# Substitutions in a minibinder against a cysteine dioxygenase family protein

A leucine on a surface loop, flanked by an arginine and an aspartate, marked the binding site on this cysteine dioxygenase family protein from Actinomycetota. Nearby lay a valine-bearing loop and a strand whose edge was available for pairing. The binder was a 69-residue miniprotein. All structures and binding changes here came from a model's assessment of each interface, not from measurement.

Target sequence: MSLTTAELERFVASLAAAPELWHDHVRHQNDARVYEQIWDGDDVNAWVICWSEDQDTGFHDHDQSAAAIAVISGSVREDRLRLDGEPRSQWFGPGATLTVAPVAIHRVLHAGAGPAVTIHAYSPPLTRTGAYRLGPDGELERESLPFEEELRIEPARA

Starting binder: DKENERQTAKMMAEIRKVLRENGIDPKKVIIKLRFFKNKKTGEVLVLVKLVSKTGTVLVDILLHFQLKQ

A model of the two together, with the target as the first chain:
């Protein structure tokens, strides 16, 4: 089943307020984002994600799931792809939450100085994402990937 | 940007409808999108191709959106 967007936002905020669920998984490395699944439920799943400089997700959507994100520490930038092709950026710091509709195409990147930590919750539980890239003819291409594959994608170097 | 998100949702909903109507497994296709923008009117045309992993174009459609409203 699925949560409403408001329920999902409250859920991720509740996870953020319960450090016993995630604090032991917080660590950072330069090679790739560190992540751990911290919730595996019938209606929602969630991960903690740890960001070092130059780490990002690449542009993606969440298939049929909505997402909610809480920023625990540090800062991240969210870029949203627009139909005209120019992304719109927003910055989020500790205590902020944001929600993402299933079809919204966005990327999340480390921002600011020092490491960042976020919690990401999805409802219905996330299993696949759409990964986006610019094709050789300038076309935007979307490929369906298992979510674990998306988490392993190495960020572009700045 | 609620309006841009609404328009993107309409686009993806149409693409998902085309996948369902044609019995196409979304895990087995690449969706190729090419945007043409009329800056005077706010019209956006989107060429959408659903391409198999082997390169066969399964569906080729044109979607029309108006951003100025």
């Amino acid at each position: 089943m699925s949560l409403t967007t408001a329920e999902l936002e409250r859920f991720v905020a509740s996870l953020a307020a319960a450090p016993e669920l995630w604090h032991d998984h917080v660590r950072h490395q330069n090679d790739a984002r560190v992540y751990e699944q911290i919730w595996d439920g019938d209606d929602v799943n969630a991960w903690v994600i740890c960001w070092s400089e130059d780490q990002d997700t690449g542009f993606h959507d969440h298939d049929q799931s909505a997402a909610a994100i809480a920023v625990i520490s540090g800062s991240v930038r969210e870029d949203r792809l627009r139909l005209d092709g120019e992304p719109r950026s927003q910055w989020f710091g500790p205590g902020a939450t944001l929600t993402v509709a299933p079809v919204a195409i966005h990327r999340v990147l480390h921002a600011g100085a020092g490491p960042a930590v976020t919690i990401h919750a999805y409802s219905p539980p996330l299993t696949r994402t759409g990964a986006y890239r610019l094709g050789p003819d300038g076309e935007l291409e979307r490929e369906s990937l298992p979510f674990e594959e998306e988490l392993r994608i190495e960020p572009a170097r700045a | 940007d609620k309006e841009n998100e609404r328009q993107t949702a309409k686009m993806m909903a149409e693409i998902r409808k085309v996948l369902r109507e044609n019995g196409i497994d979304p895990k087995k296709v690449i969706i190729k999108l090419r945007f043409f923008k009329n800056k005077k009117t706010g019209e956006v045309l989107v060429l959408v191709k659903l391409v198999s992993k082997t390169g066969t174009v399964l569906v080729d459609i044109l979607l029309h959106f108006q951003l100025k409203q």

The binder's first helix lay across that leucine, L83, and the valine, V103. Its first strand ran alongside the target's edge strand, with backbone hydrogen bonds from binder I31 and L33 to target R142 and L140. Each mutant was made from, and compared with, the working design, meaning the best variant up to that point.

## 1. M12W

M12W, in the binder's first helix, left predicted binding about the same and was not kept. The methionine had rested on target V103, and tryptophan also reached target Y132 and R142. However, binder I31 lost its packing against R142, and binder R16 its hydrogen bond to the backbone of target D63. The gains and losses may have cancelled.

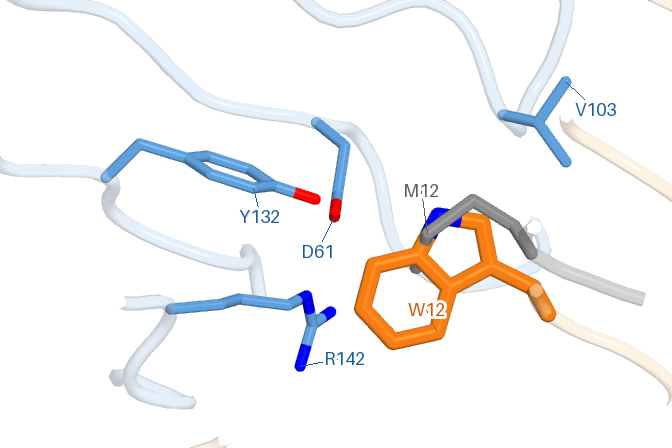
M12W, with the old side chain in gray, the new one in orange and target D61, V103, Y132 and R142 in blue. These views use one predicted model apiece and draw its polar contacts as dashes; some don't hold up in repeat predictions, and the text doesn't count them.

## 2. T8Y and M12I

The helix substitutions T8Y and M12I were together predicted to impair binding and were dropped. Binder T8 had only grazed target L83 and V103, while M12 lay against V103. The mutant could not be placed reliably, so its contacts were unknown. A bulky tyrosine or a β-branched isoleucine might have fitted poorly, but neither was tested alone.

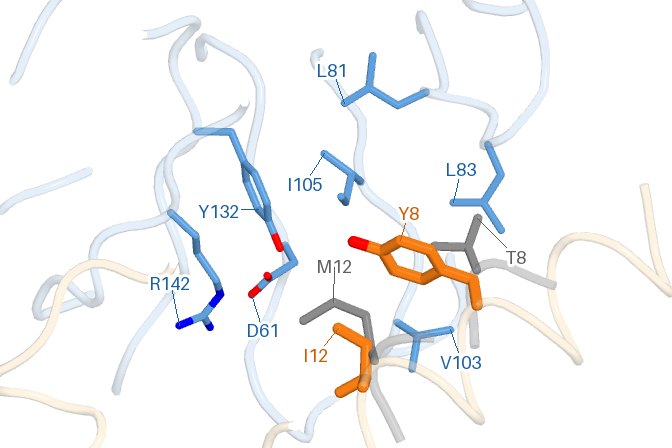
T8Y and M12I, with target residues including L83, V103, I105 and R142.

## 3. E5D

With E5D, early in the helix, the modelled interaction got stronger, and this mutant became the working design. The shorter acid stayed against target A101 but gave up the glutamate's salt bridge to target R80. Binder D1 took over that bridge and left target R88, while binder R16 lost its bond to the target D63 backbone. This reshuffling did not clearly explain the gain.

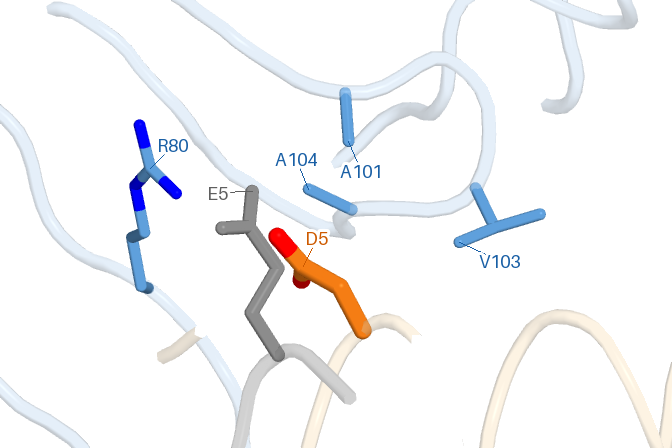
E5D beside target R80, A101, V103 and A104.

## 4. K27D

K27D, in the loop before the binder's first strand, was predicted to be tolerated, with no real gain, and was set aside. Lysine had lain against target R128. Aspartate kept that contact, made it a salt bridge and hydrogen-bonded to target S144. The charges were better matched, but surface ion pairs often barely repay the cost of shedding water, which may have been the case here.

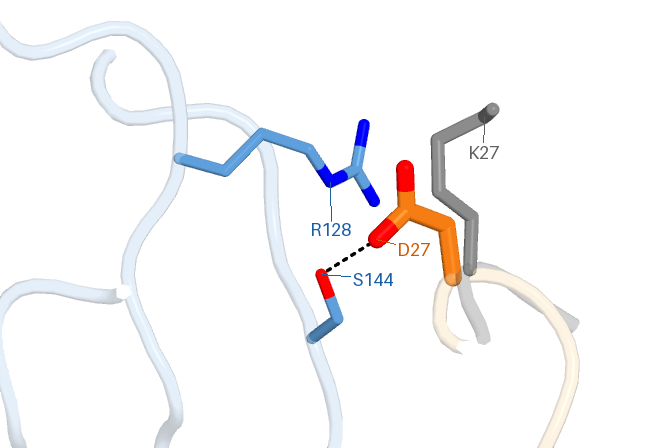
K27D with target R128 and S144.

## 5. L33R

The predicted effect of L33R, in the first strand, was negative, so leucine stayed. The backbone bond to target L140 survived, and arginine added a hydrogen bond to target Y132. Binder Q7 gained contact with target L83 and binder F35 with L140, while binder D1 lost its bridge to target R80. Placing a charge near the target's hydrophobic I105 and L140 plausibly cost more than the new contacts returned.

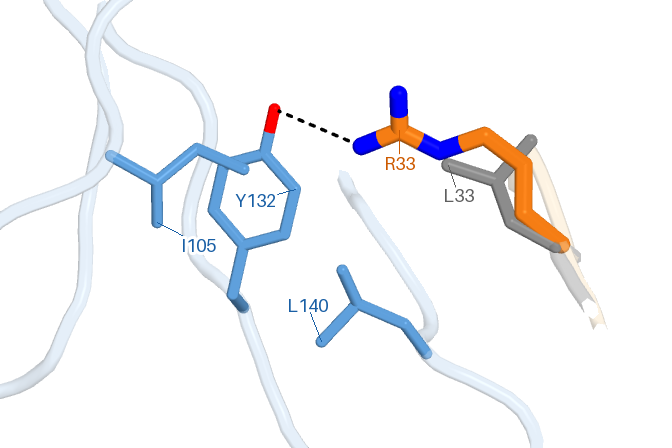
L33R among target I105, Y132 and L140.

## 6. T56I

T56I made no appreciable difference to the modelled interaction and was not retained. Neither side chain at this binder loop position held a steady contact with the target, so the added hydrophobic surface presumably had nothing to cover.

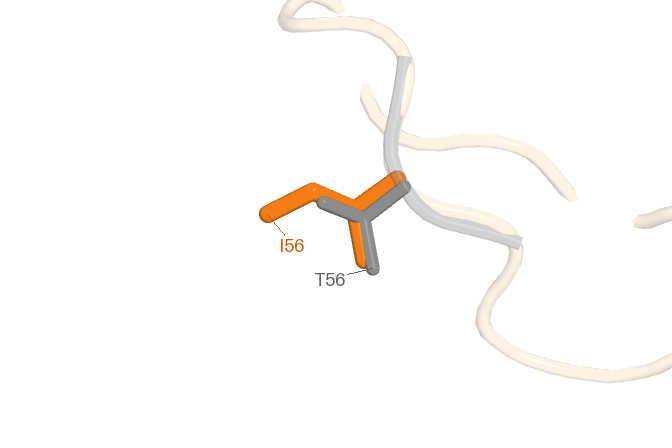
T56I, with no target residue close enough to be drawn.

## 7. A9F and I31Q

Combining A9F in the helix with I31Q in the first strand was expected to hurt, and both were discarded. Binder residue 9 still touched target V103, and residue 31 kept its backbone bond and side-chain contact with target R142. The contacts therefore did not explain the loss. Crowding by the ring or the loss of a strand-favoring isoleucine could have contributed.

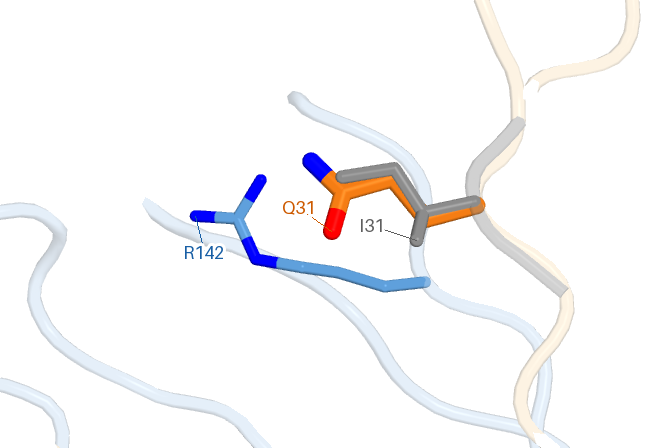
I31Q against target R142.

## 8. K37P and K40E

K37P and K40E together were predicted to improve binding by a large margin, and both were carried forward. In the binder's first strand, K37 had scarcely reached target D84, whereas proline settled against it. Residue 40, in the following loop, had no steady target contact before or after. Elsewhere, binder K49 gained a salt bridge to target E139, and binder D1 lost its own to target R80.

Proline may have restrained the backbone in a useful shape, and the lower positive charge may have suited a site with several arginines. The benefit could not be assigned to either substitution alone.

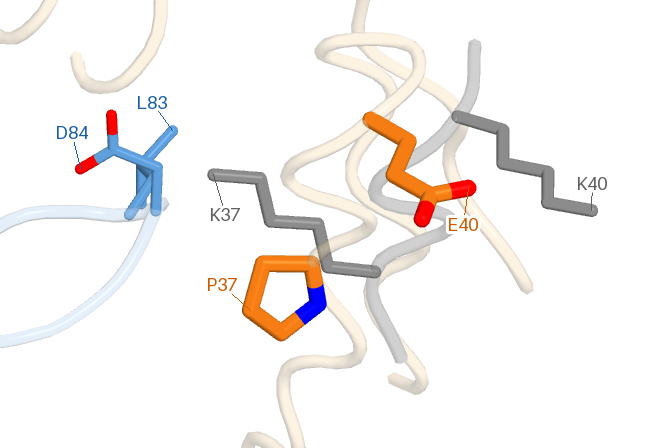
K37P and K40E, with target L83 and D84.

## 9. T8L, V29I and D60T

The triple substitution T8L, V29I and D60T was predicted to be advantageous and gave the next working design. Binder T8 had leaned on target V103, but leucine spanned L83, V103 and I105. In the first strand, binder I29 brushed target R142, as valine had, and now E143 too. Residue 60, in the third strand, made no steady target contact in either form.

Leucine suits both a helix and a hydrophobic patch, so it offered the most visible explanation, although this mutant did not isolate it.

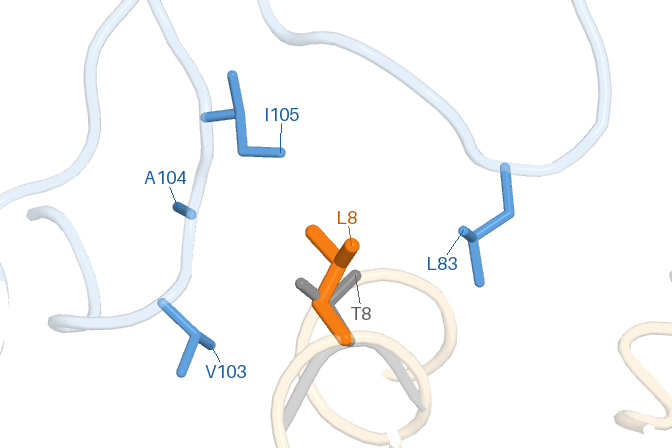
T8L with target L83, V103, A104 and I105.

## 10. A9W and K27D

Pairing A9W with K27D had an essentially neutral predicted effect, and the working design stood. Tryptophan in the helix touched target V103, just as alanine had. The loop aspartate again bridged to target R128 and hydrogen-bonded to S144, while binder P37 lost contact with target D84. Tolerance of so large a ring suggested that bulk at position 9 was not, by itself, the trouble in mutant 7.

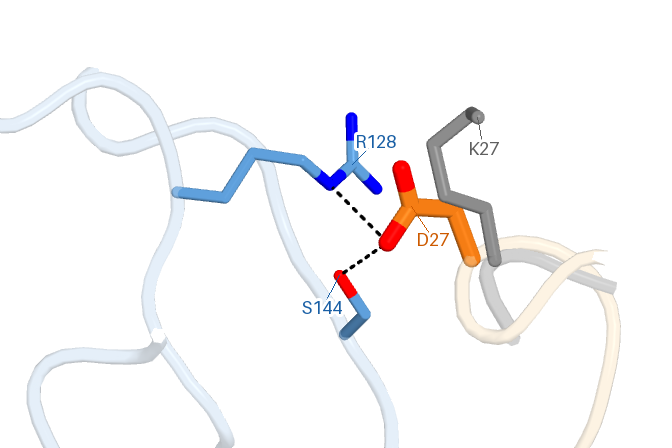
K27D beside target R128 and S144.

## 11. R34K

Predicted binding held roughly level with R34K, in the first strand, and arginine was retained. Lysine still lay along target E139 but lacked arginine's hydrogen bond to the backbone of target D137. Binder L33 also lost its side-chain contact with target L140. Neither lost interaction appeared essential.

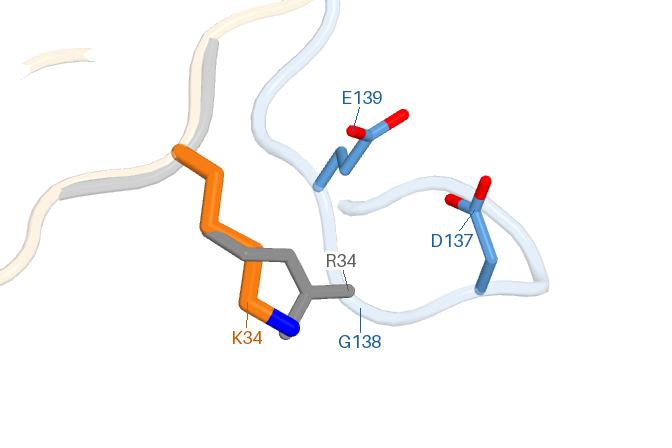
R34K near target D137, G138 and E139.

## 12. I29V

I29V, which restored the starting residue in the first strand, scarcely altered the modelled interaction, and isoleucine remained. Both side chains skimmed target R142, and only isoleucine approached E143. The gain in mutant 9 therefore probably came from T8L, D60T or both.

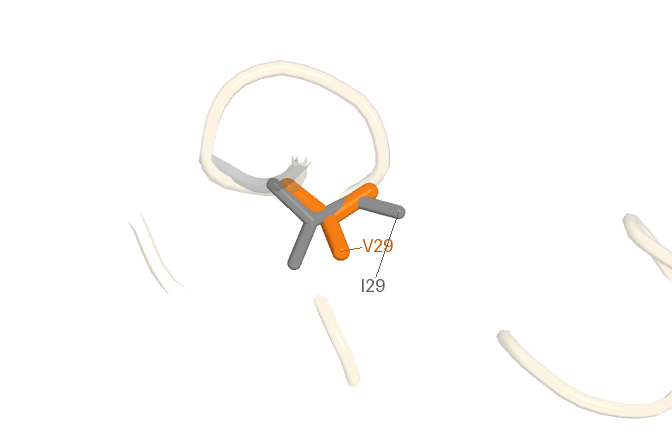
I29V, with no target residue near enough to be shown.

## 13. K27Y

The loop substitution K27Y was expected neither to help nor to hurt, and was not adopted. Tyrosine rested against target R128, as lysine had. With basic, acidic and aromatic side chains faring alike, this binder position seemed to have little chemical preference.

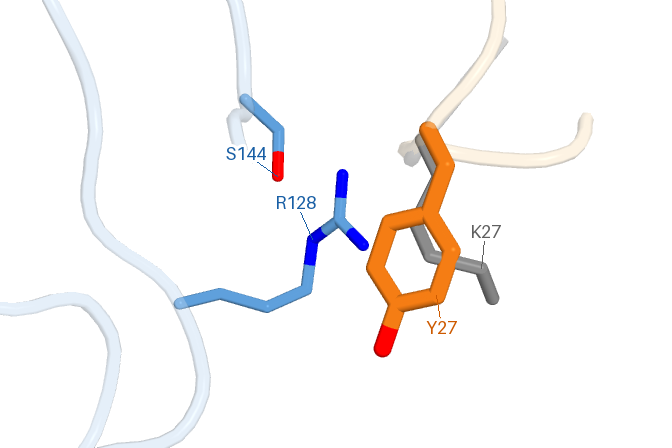
K27Y with target R128 and S144.

## 14. M12F

M12F left the modelled interaction about as strong as before, so methionine stayed. In the working design, this helix residue touched both target V103 and R142, whereas phenylalanine kept only R142. As with tryptophan, there was apparently room for a ring but no advantage over the flexible methionine.

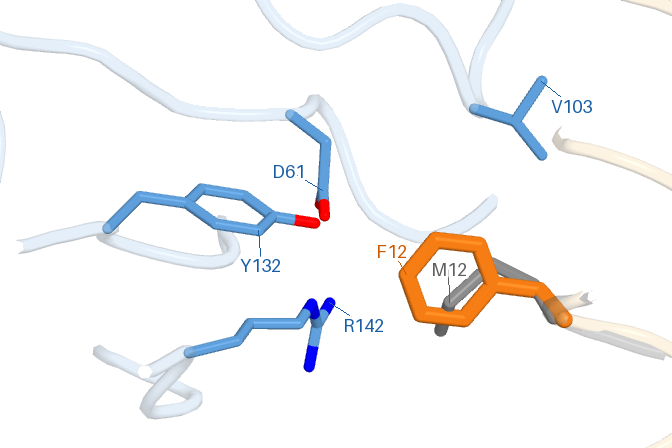
M12F among target D61, V103, Y132 and R142.

## 15. N4S and R16K

N4S and R16K, both in the helix, produced little predicted change and were not carried forward. Binder N4 had hydrogen-bonded to the backbone of target L81 and L83 and lain against R82, all of which serine hardly reached. Binder R16 had formed a salt bridge with target D63 while sitting close to the positive R142, and lysine held neither contact. Relief of that repulsion may have offset the losses, or these polar contacts may have counted for little.

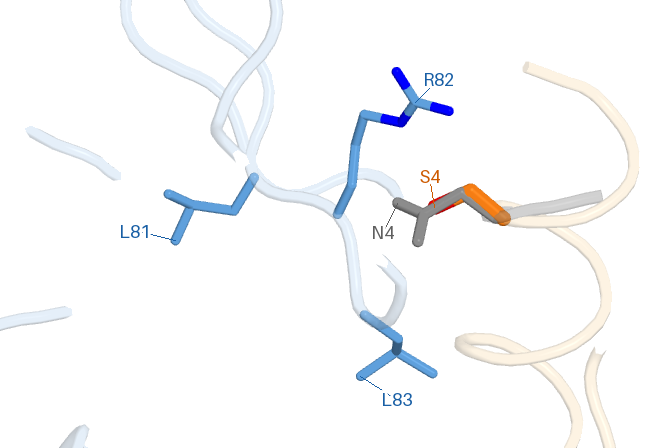
N4S beside target L81, R82 and L83.

## 16. F35V and K49H

F35V in the first strand and K49H in the second were predicted to be tolerated without benefit, and neither was kept. The smaller valine still touched target L83, although binder L67 no longer did. Histidine only grazed target E139, where lysine had made a salt bridge. This cast doubt on that bridge as the main source of the large gain in mutant 8.

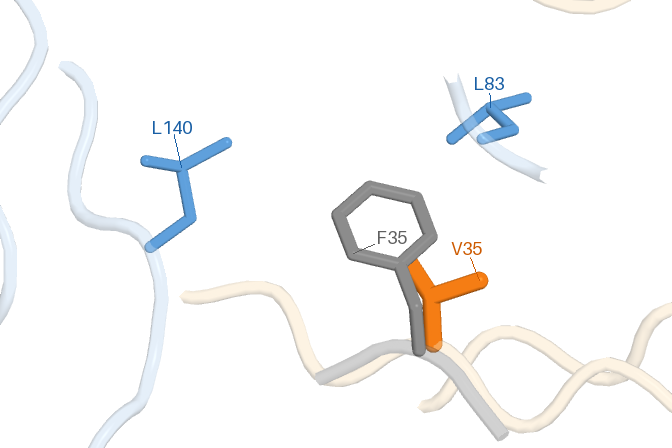
F35V with target L83 and L140.

## 17. F65L

F65L, in the third strand, strengthened the modelled interaction and was kept. Phenylalanine had made no steady target contact, but leucine met target L83, and binder N4 closed against L83 as well. Binder L33 lost its packing with target L140, and binder D5 lost a salt bridge it had by then formed with target R80. The smaller, branched side chain may have let the binder fit more snugly around L83.

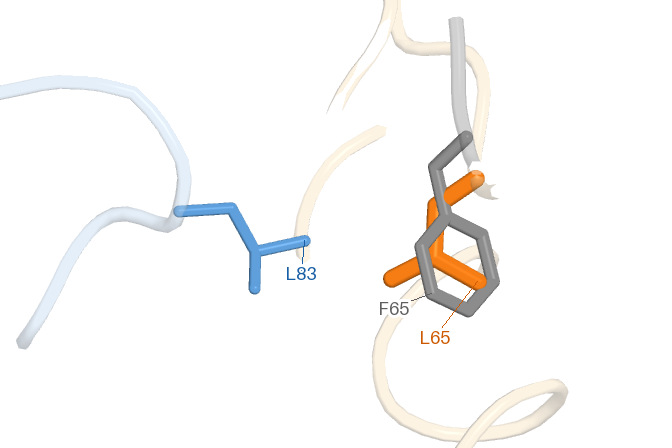
F65L against target L83.

## The resulting design and what the target favored

Mutant 17 was the best overall, with a confidently modelled interface and far better predicted binding than the start. It carried E5D, T8L, V29I, K37P, K40E, D60T and F65L.

Final binder: DKENDRQLAKMMAEIRKVLRENGIDPKKIIIKLRFFPNKETGEVLVLVKLVSKTGTVLVTILLHLQLKQ

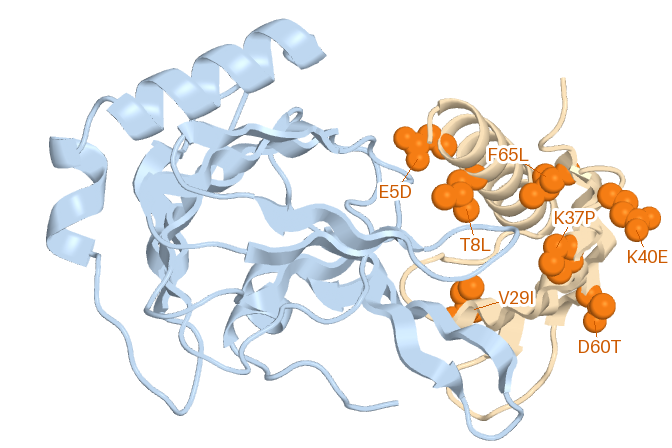
The final complex, with the target in pale blue, the binder in pale orange and side chains that differ from the start as orange spheres.

The predictions favored hydrophobic cover for target L83 and V103. Binder L8 spanned the two, F35, L65 and L67 gathered around L83, and A9 and M12 covered V103. Fit seemed to matter more than size, since leucine outdid phenylalanine at 65 and rings at 12 added nothing. Alongside this patch, binder I31 and L33 paired through their backbones with target R142 and L140, and the favored designs kept both aliphatic.

The predictions also preferred aspartate to glutamate at binder position 5, and strongly favored proline at 37 together with glutamate at 40. Binder K32, K49 and K53 met the glutamates of the target's edge strand, though adding a salt bridge at 27, or losing the one at 49 alongside F35V, changed little. The substitutions to avoid, as predicted to be damaging, were L33R and the pairs T8Y with M12I and A9F with I31Q.